Side-chain choices in a minibinder for a Nocardia YbaB/EbfC protein

The starting design is a 75-residue, three-helix minibinder that lies against a mostly helical surface of its target, a YbaB/EbfC DNA-binding family protein from Nocardia.

Target sequence: MTNEHMQAELVGILGEAKEQLRVIAEIQRDRAELVGTASVRKNRVTVSVNADGAVIETKFGAGIEDLSYAEIARAVTEAAQQASKDLAEKHRVLMAPLQERRAKLPKLTDLIEGMPDVRLPTAPEPSLAPPDSPDRDAEYGEDELRFEDAETVPAEPERRVTDSSW

Starting design: SDEEERKFLEELKEAVEEVKKIKDPMQKLAKLLEKLEILKKKYPNVPDIKQLKAFLKESRKILKEIEEAADELMQ

Folding the sequences together gives this model.
């Protein structure tokens, strides 16, 4: 094998791996677009939820007038719960190939001990969340200032802007 | 030395031929990277060839990006 052939083989091996990054990016996009949907009461009530679990549509079908208001309330709750289960199943199916591939790869640290520390400021998720509630974040940039270090105005403890108990 | 460099290149060629038998692209790349790290430890005085240094850098980057993306999706 000549040096040029070896170089071509290395480029090919790297290119195949880069294609897997495109596959993962497609999975990330598909995940963000997932919708779970369920209908109950013979399709008189249908609810759809988005990838975050938020209800994005409620529809009433033919025959809805046969249900009392109390029955409609229960049906909507039940359809939303079933839509969430539908979403979770779709999510599981979408992620299964990625989980299989991940399980077959050795950890990067196991491969390379002297890996330069690209210690990234691994900010997989820059916390844009207000510092208050969950100061779960410690943020980012390289010399990331640690949030609590910087100055944290207690964000409104309100976080309730996202009143989850809703 | 020139002899160590020749041995390094021969073993590198053998490693490439061996990993070509692996079908999964990510396992192929990870295995090749593992073999290259072993070769670098075996021949520490052989300077990296320019193309090999670039390949190692890109390989580490890709594997790390995949690991991070997979972890994020499975969180």
């Amino acid at each position: 094998m000549t040096n040029e052939h070896m170089q071509a083989e290395l480029v090919g091996i790297l290119g195949e791996a880069k294609e897997q990054l495109r596959v993962i990016a497609e999975i990330q996009r598909d995940r963000a677009e997932l919708v779970g949907t369920a209908s109950v009461r013979k399709n008189r009530v249908t609810v759809s939820v988005n990838a975050d679990g938020a209800v994005i549509e409620t529809k009433f079908g033919a025959g809805i007038e046969d249900l009392s208001y109390a029955e409609i309330a229960r049906a909507v709750t039940e359809a939303a719960q079933q839509a969430s289960k539908d979403l979770a199943e779709k999510h599981r199916v979408l992620m299964a190939p990625l989980q299989e591939r991940r399980a077959k790869l050795p950890k990067l640290t196991d491969l390379i001990e002297g890996m330069p520390d690209v210690r990234l400021p691994t900010a997989p998720e820059p916390s844009l969340a207000p510092p208050d509630s969950p100061d779960r974040d410690a943020e980012y940039g390289e010399d990331e200032l640690r949030f609590e270090d910087a100055e944290t105005v207690p964000a409104e403890p309100e976080r309730r802007v996202t009143d989850s108990s809703w | 030395s020139d002899e160590e460099e020749r041995k390094f290149l021969e073993e590198l060629k053998e490693a490439v031929e061996e990993v070509k038998k692996i079908k999964d692209p990510m396992q192929k790349l990870a295995k090749l990277l593992e073999k290259l790290e072993i070769l670098k430890k075996k021949y520490p005085n052989v300077p990296d060839i320019k193309q090999l240094k670039a390949f190692l850098k890109e390989s580490r980057k890709i594997l790390k990006e995949i690991e991070e993306a997979a972890d994020e999706l499975m969180q």

The binder's first helix meets the target's N-terminal end around M6 and E9. Its second helix sits between the target's I13 and the loop bearing L105 and P106. Its third runs along the target's L10, L14, L21 and I24 and also reaches the target's L98, R102 and L108. All structures and effects described here are computed, with none measured.

Problem: With the starting design as the working design, what do I62W and A69F do together?

Solution: The variant is predicted to bind worse. The binder's I62 nests among the target's L14, A17, K18 and L21, while its A69 grazes the target's I24 and Q28. Aromatic rings may crowd this seam between helices, though the variant cannot be placed reliably.

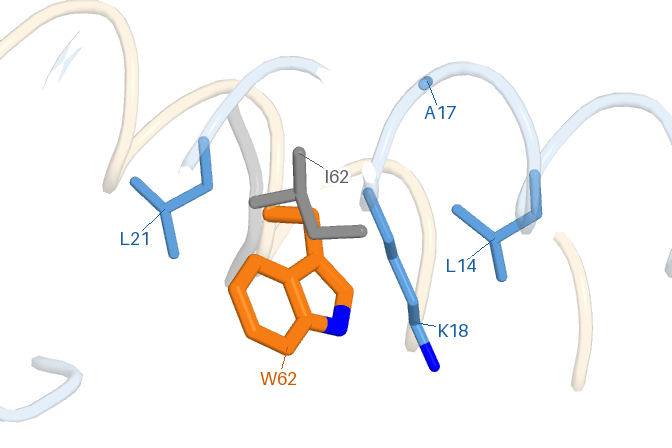
Close-up of I62W, with the old side chain gray, the new one orange and target L14, A17, K18 and L21 blue. Dashes in these pictures mark polar contacts in a single prediction; the text counts only contacts that most of the models share.

Problem: How does the starting design respond to K13V with P25R?

Solution: Predicted affinity falls sharply. The binder's K13 hydrogen-bonds to the backbone of target M1, and its P25 rests on target E16 and Q20. A valine side chain cannot make that bond, and arginine may suit the start of the second helix less well than proline. The new arrangement is uncertain.

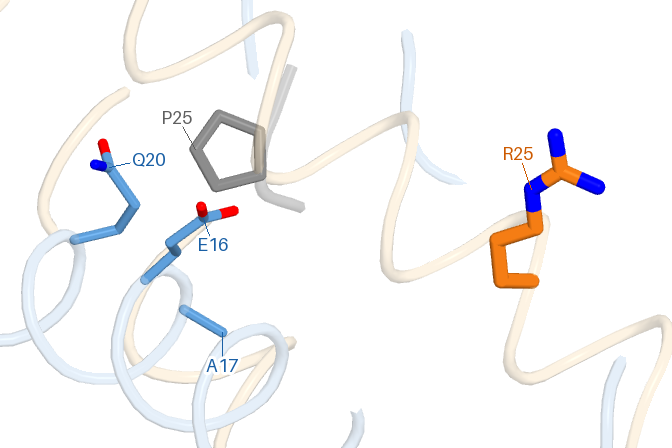
P25R laid onto the earlier pose, beside target E16, A17 and Q20.

Problem: What about two acidic side chains, I62E and A69E?

Solution: The pair is expected to hurt. No dependable pose emerges, but glutamate at binder position 62 would put a charge between target L14 and L21. The cost of burying it plausibly outweighs any attraction to target K18.

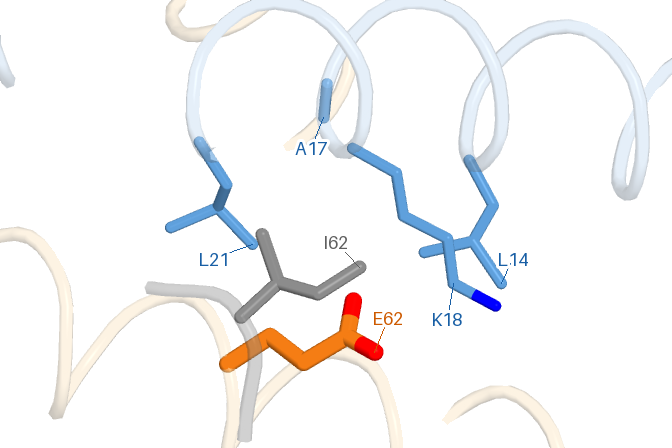
I62E among target L14, A17, K18 and L21.

Problem: What follows from L32P and E72I?

Solution: This variant is predicted to bind far more weakly. The binder's L32 leans on target I13, whereas its E72 only brushes target Q28 and R31. Proline within a helix removes a backbone hydrogen bond and is the likelier culprit, although the new contacts are unresolved.

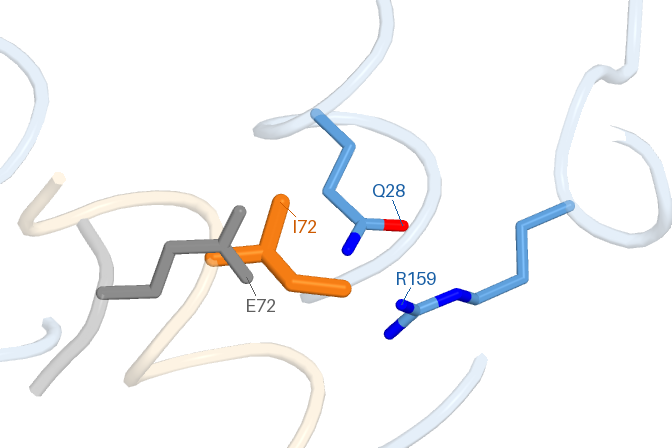
E72I with target Q28 and R159.

Problem: Which way do K61E and L63Y move the design?

Solution: Predicted affinity rises, and both mutations enter the working design. The binder's L63 touches target L108; tyrosine keeps that contact, adds target L111 and hydrogen-bonds to the backbone of target P106. A ring with a polar tip seems suited to leucines beside an exposed loop backbone. Binder position 61 has no steady partner before or after, but the pose shifts and the credit cannot be divided.

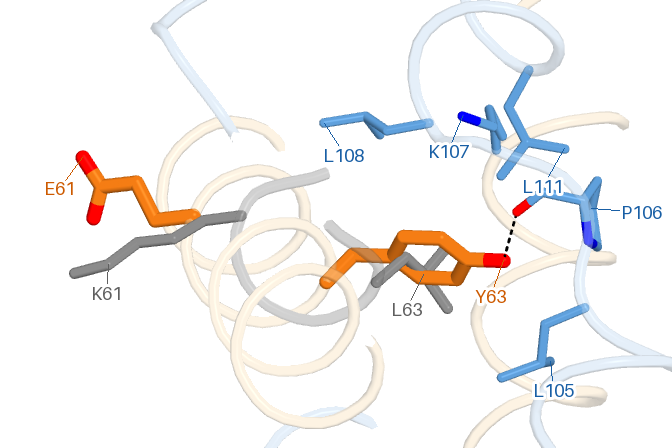
L63Y and K61E, with the target stretch from L105 to L108 and L111.

Problem: On this new background, how do D24T and F55E fare?

Solution: They are expected to hurt badly. The binder's D24 forms a salt bridge with target R101, and its F55 covers target L10 and L14. The variant has no trustworthy pose, but it presumably sacrifices both a charge pair and a hydrophobic patch.

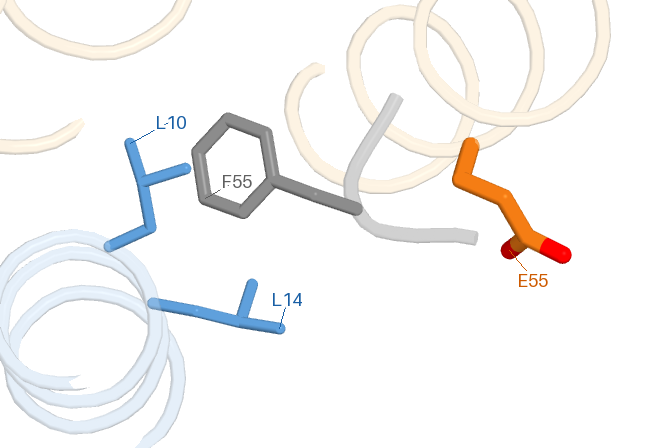
F55E laid onto the earlier pose, near target L10 and L14.

Problem: What is the effect of R60Y with A69E?

Solution: Predicted binding is much worse. In the working design, R60 lies against target L108 and I112, and A69 against target I24. A rigid ring may fit less well than arginine's flexible chain, and glutamate would face a nonpolar partner. Without a reliable structure, both explanations are tentative.

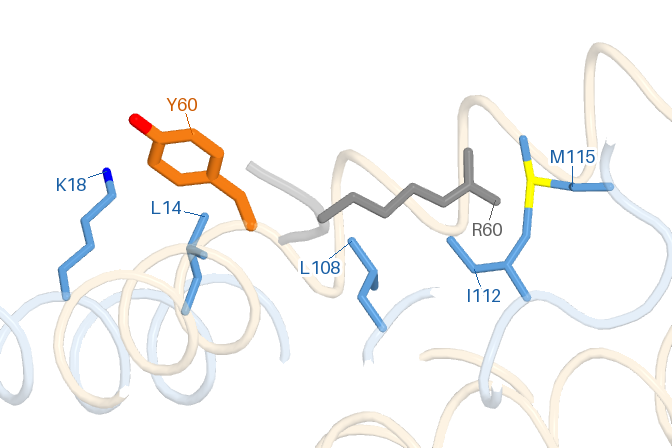
R60Y laid onto the earlier pose, with target L108, I112 and M115.

Problem: Does it matter if A30F and Q75W add two large rings?

Solution: They are predicted to be harmless, with no real gain, and are not kept. The binder's A30 touches target P106, and phenylalanine also reaches target D110 and L111. Binder position 75 stays unengaged. As the pose shifts, contacts with target M1 and N3 disappear, perhaps offsetting the additions.

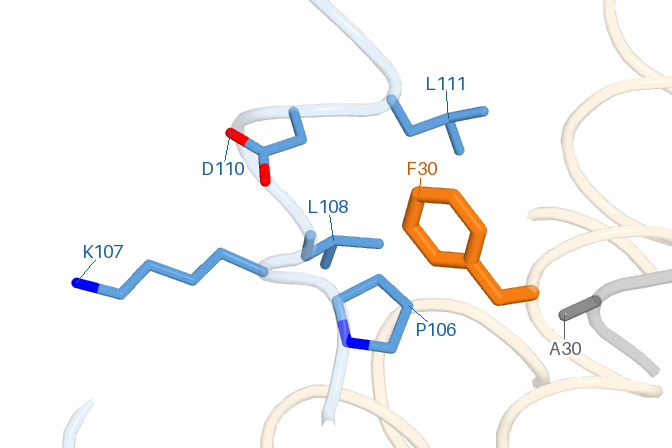
A30F beside target P106, D110 and L111.

Problem: What comes of the conservative pair V16I and M74L?

Solution: The variant is predicted to bind more tightly and becomes the working design. At binder position 16, isoleucine retains target E9 and L10 and adds M6. At position 74, leucine retains target L98, Q99 and R102 and adds M95. Fuller hydrophobic packing at either end of the shifted interface could explain the gain.

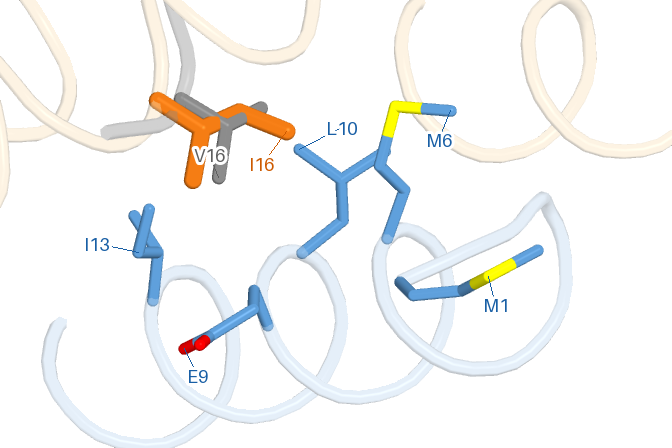
V16I with target M6, E9, L10 and I13.

Problem: How do L32W and I66V play out, one side chain growing as the other shrinks?

Solution: Predicted affinity falls steeply. The binder's L32 and I66 rest on target I13 and L21, respectively. Tryptophan may overfill one site and valine underfill the other, but the modelled placement is too uncertain to tell.

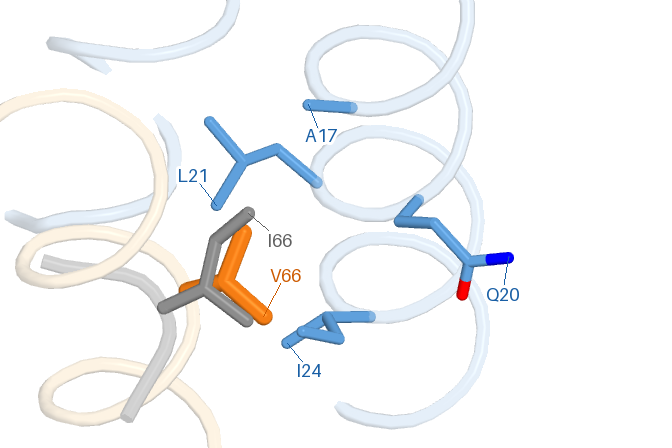
I66V near target A17, Q20, L21 and I24.

Problem: What happens with I66L and E67D, which preserve polarity and charge?

Solution: The variant is predicted to bind more weakly. Binder residue 66 trades target L21 for I24. The shorter aspartate keeps the salt bridge to target R102 but loses the hydrogen bond to the backbone of target L108. Shape and reach appear to matter even between similar residues.

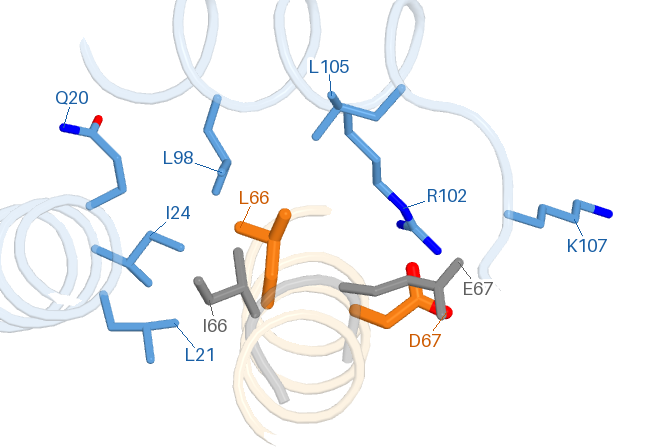
I66L and E67D with target L21, I24, R102 and L105.

Problem: What if V19A and L52G trim two side chains at the edge of the interface?

Solution: The trimming is predicted to be very harmful. The binder's V19 and L52 scarcely reach target I13 and L10, so direct contacts do not explain it, and the variant finds no convincing pose. These residues may support the binder's own fold, and glycine also tends to destabilize helices.

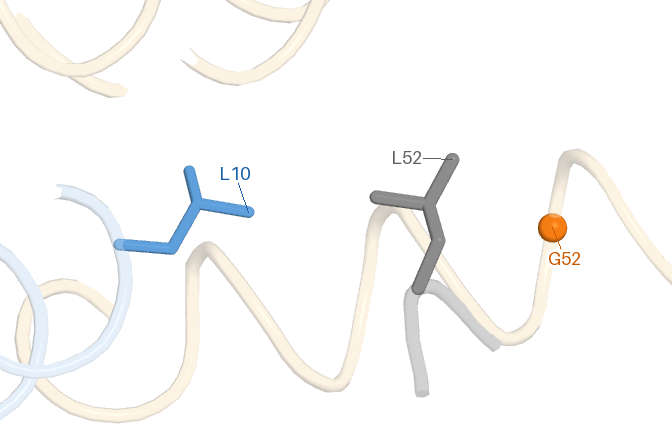
L52G laid onto the earlier pose, near target L10.

Problem: How does R60Y behave when its partner is E68Y?

Solution: This combination is predicted to bind far worse. Binder residue 60 keeps target I112 but exchanges L108 for M115, while binder residue 68 has no lasting contact in either form. The binder's Y63 also loses target L111, and its A30 loses target P106, suggesting a loosened hold around the target loop.

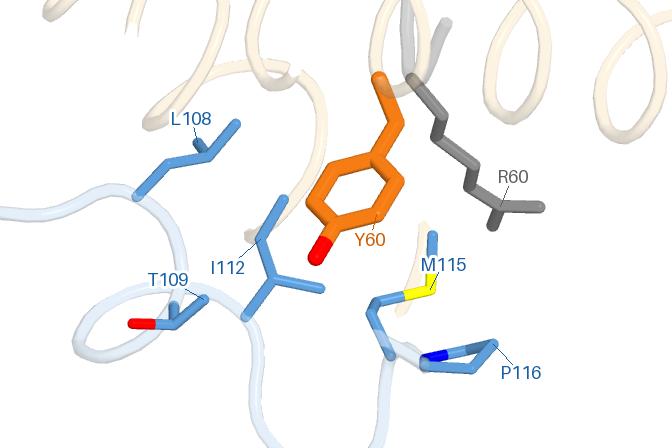
R60Y with the old binder laid onto the new pose, beside target L108, I112 and M115.

Problem: What results from reverting one mutation, I16V, while adding L73I?

Solution: Predicted affinity is essentially unchanged, and the working design stays. Valine here touches the same target residues as isoleucine, M6, E9 and L10. Binder residue 73 keeps most of its packing, with a backbone hydrogen bond replacing its packing against target R31. Both positions seem to accept closely related aliphatic residues.

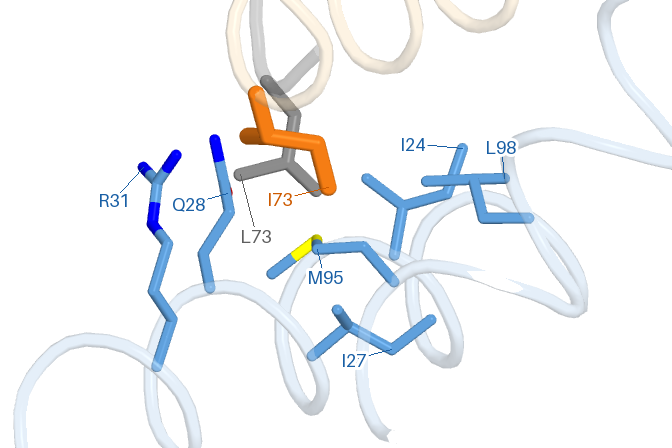
L73I among target I27, Q28, R31, M95 and L98.

Problem: Where do Y63W and I66M take the design?

Solution: They are expected to hurt greatly. At binder position 63, tryptophan keeps tyrosine's contacts and adds target L105, while methionine at 66 spreads from target L21 to Q20 and I24 as well. Elsewhere, however, the binder's E67 loses its salt bridge to target R102, and its L32 and R60 lose packing. Local gains may come at the expense of the overall fit.

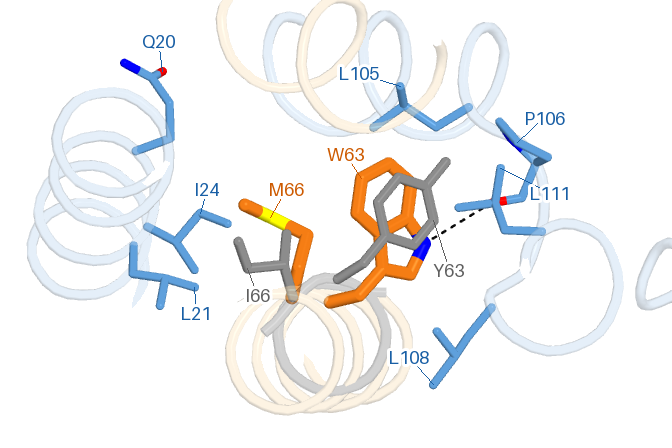
Y63W and I66M with target Q20, L21, I24, L105 and P106.

Problem: What does M26K do alongside the reversion L74M?

Solution: Predicted affinity falls a long way. The binder's M26 sits against target A17, Q20 and L105, whereas lysine makes only a backbone hydrogen bond with Q20. Methionine at 74 gives up target M95 and Q99, and the shifted pose loses the bridge from binder D24 to target R101. A charge may be unwelcome at position 26, though either mutation could contribute.

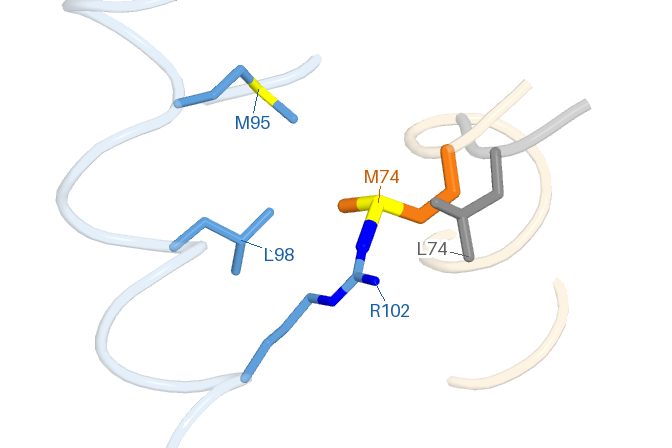
L74M with the old binder laid onto the new pose, near target M95, L98 and R102.

Problem: And what of M26W with S59F?

Solution: The variant is predicted to bind better, and both mutations join the working design. Tryptophan leaves target A17 but hydrogen-bonds to Q20, keeps L105 and gains I24, L98, R101 and R102, spanning two target helices. Where the binder's S59 hardly meets target L14, phenylalanine covers L10, I13 and L14. The pose shifts, and both rings plausibly fill underused space.

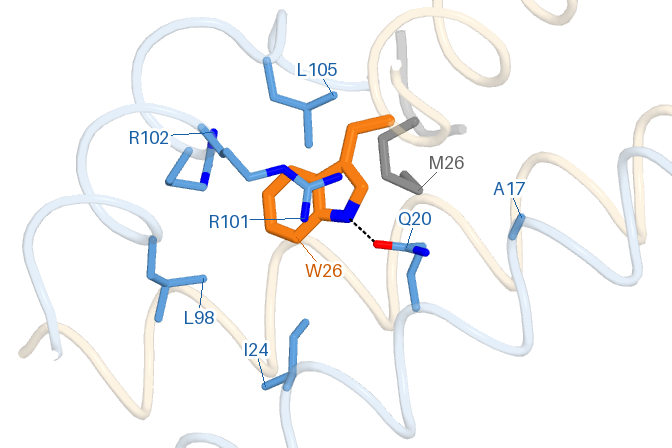
M26W among target Q20, I24, L98, R101, R102 and L105.

Problem: How does this working design take D24N and Y63W?

Solution: The pair is predicted to be strongly harmful. Neutral asparagine loses the salt bridge to target R101. Tryptophan keeps target L105 and L108 but drops L111 and P106, including the backbone hydrogen bond. Losses at either site could account for the fall.

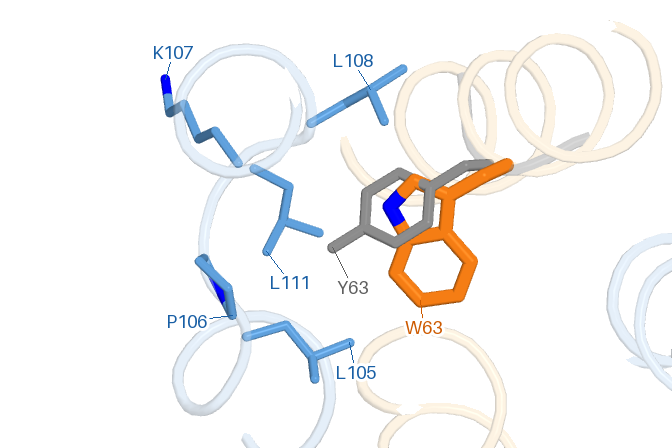
Y63W beside target L105, P106, L108 and L111.

The best design overall carries V16I, M26W, S59F, K61E, L63Y and M74L, and is predicted to bind far better than the start.

Final design: SDEEERKFLEELKEAIEEVKKIKDPWQKLAKLLEKLEILKKKYPNVPDIKQLKAFLKEFREIYKEIEEAADELLQ

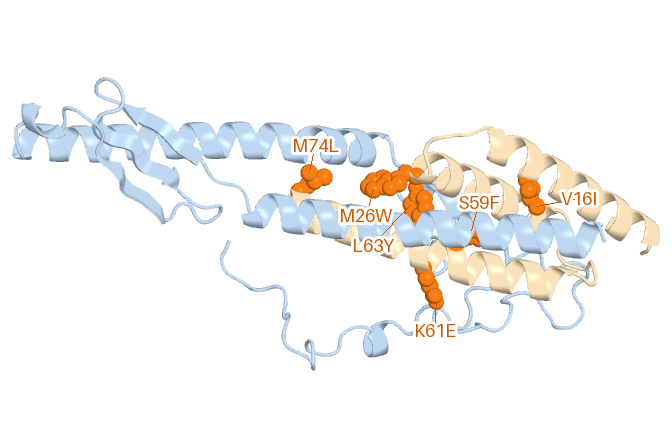
The final complex, with the target pale blue, the binder pale orange and side chains that differ from the start as orange spheres.

For this target, the predictions favor a fitted hydrophobic face with a few polar anchors, although paired mutations leave individual contributions uncertain. On the binder, they favor tryptophan at 26 between two target helices, phenylalanine at 55 and 59 along the target's N-terminal helix, and tyrosine at 63 against the target loop. Medium aliphatic residues suit binder positions 16, 32, 62, 66, 73 and 74, with some latitude at 16 and 73. The binder's D24 and D71 pair with target R101 and R102, and its E67 reaches the backbone of target L108.

The predictions argue against variants that put charges at binder positions 26, 55, 62 or 69, tryptophan at 32, 62 or 63, tyrosine at 60, or proline or glycine within a helix. They favor added bulk only where it appears to fill available space while preserving the fit of the rest of the interface.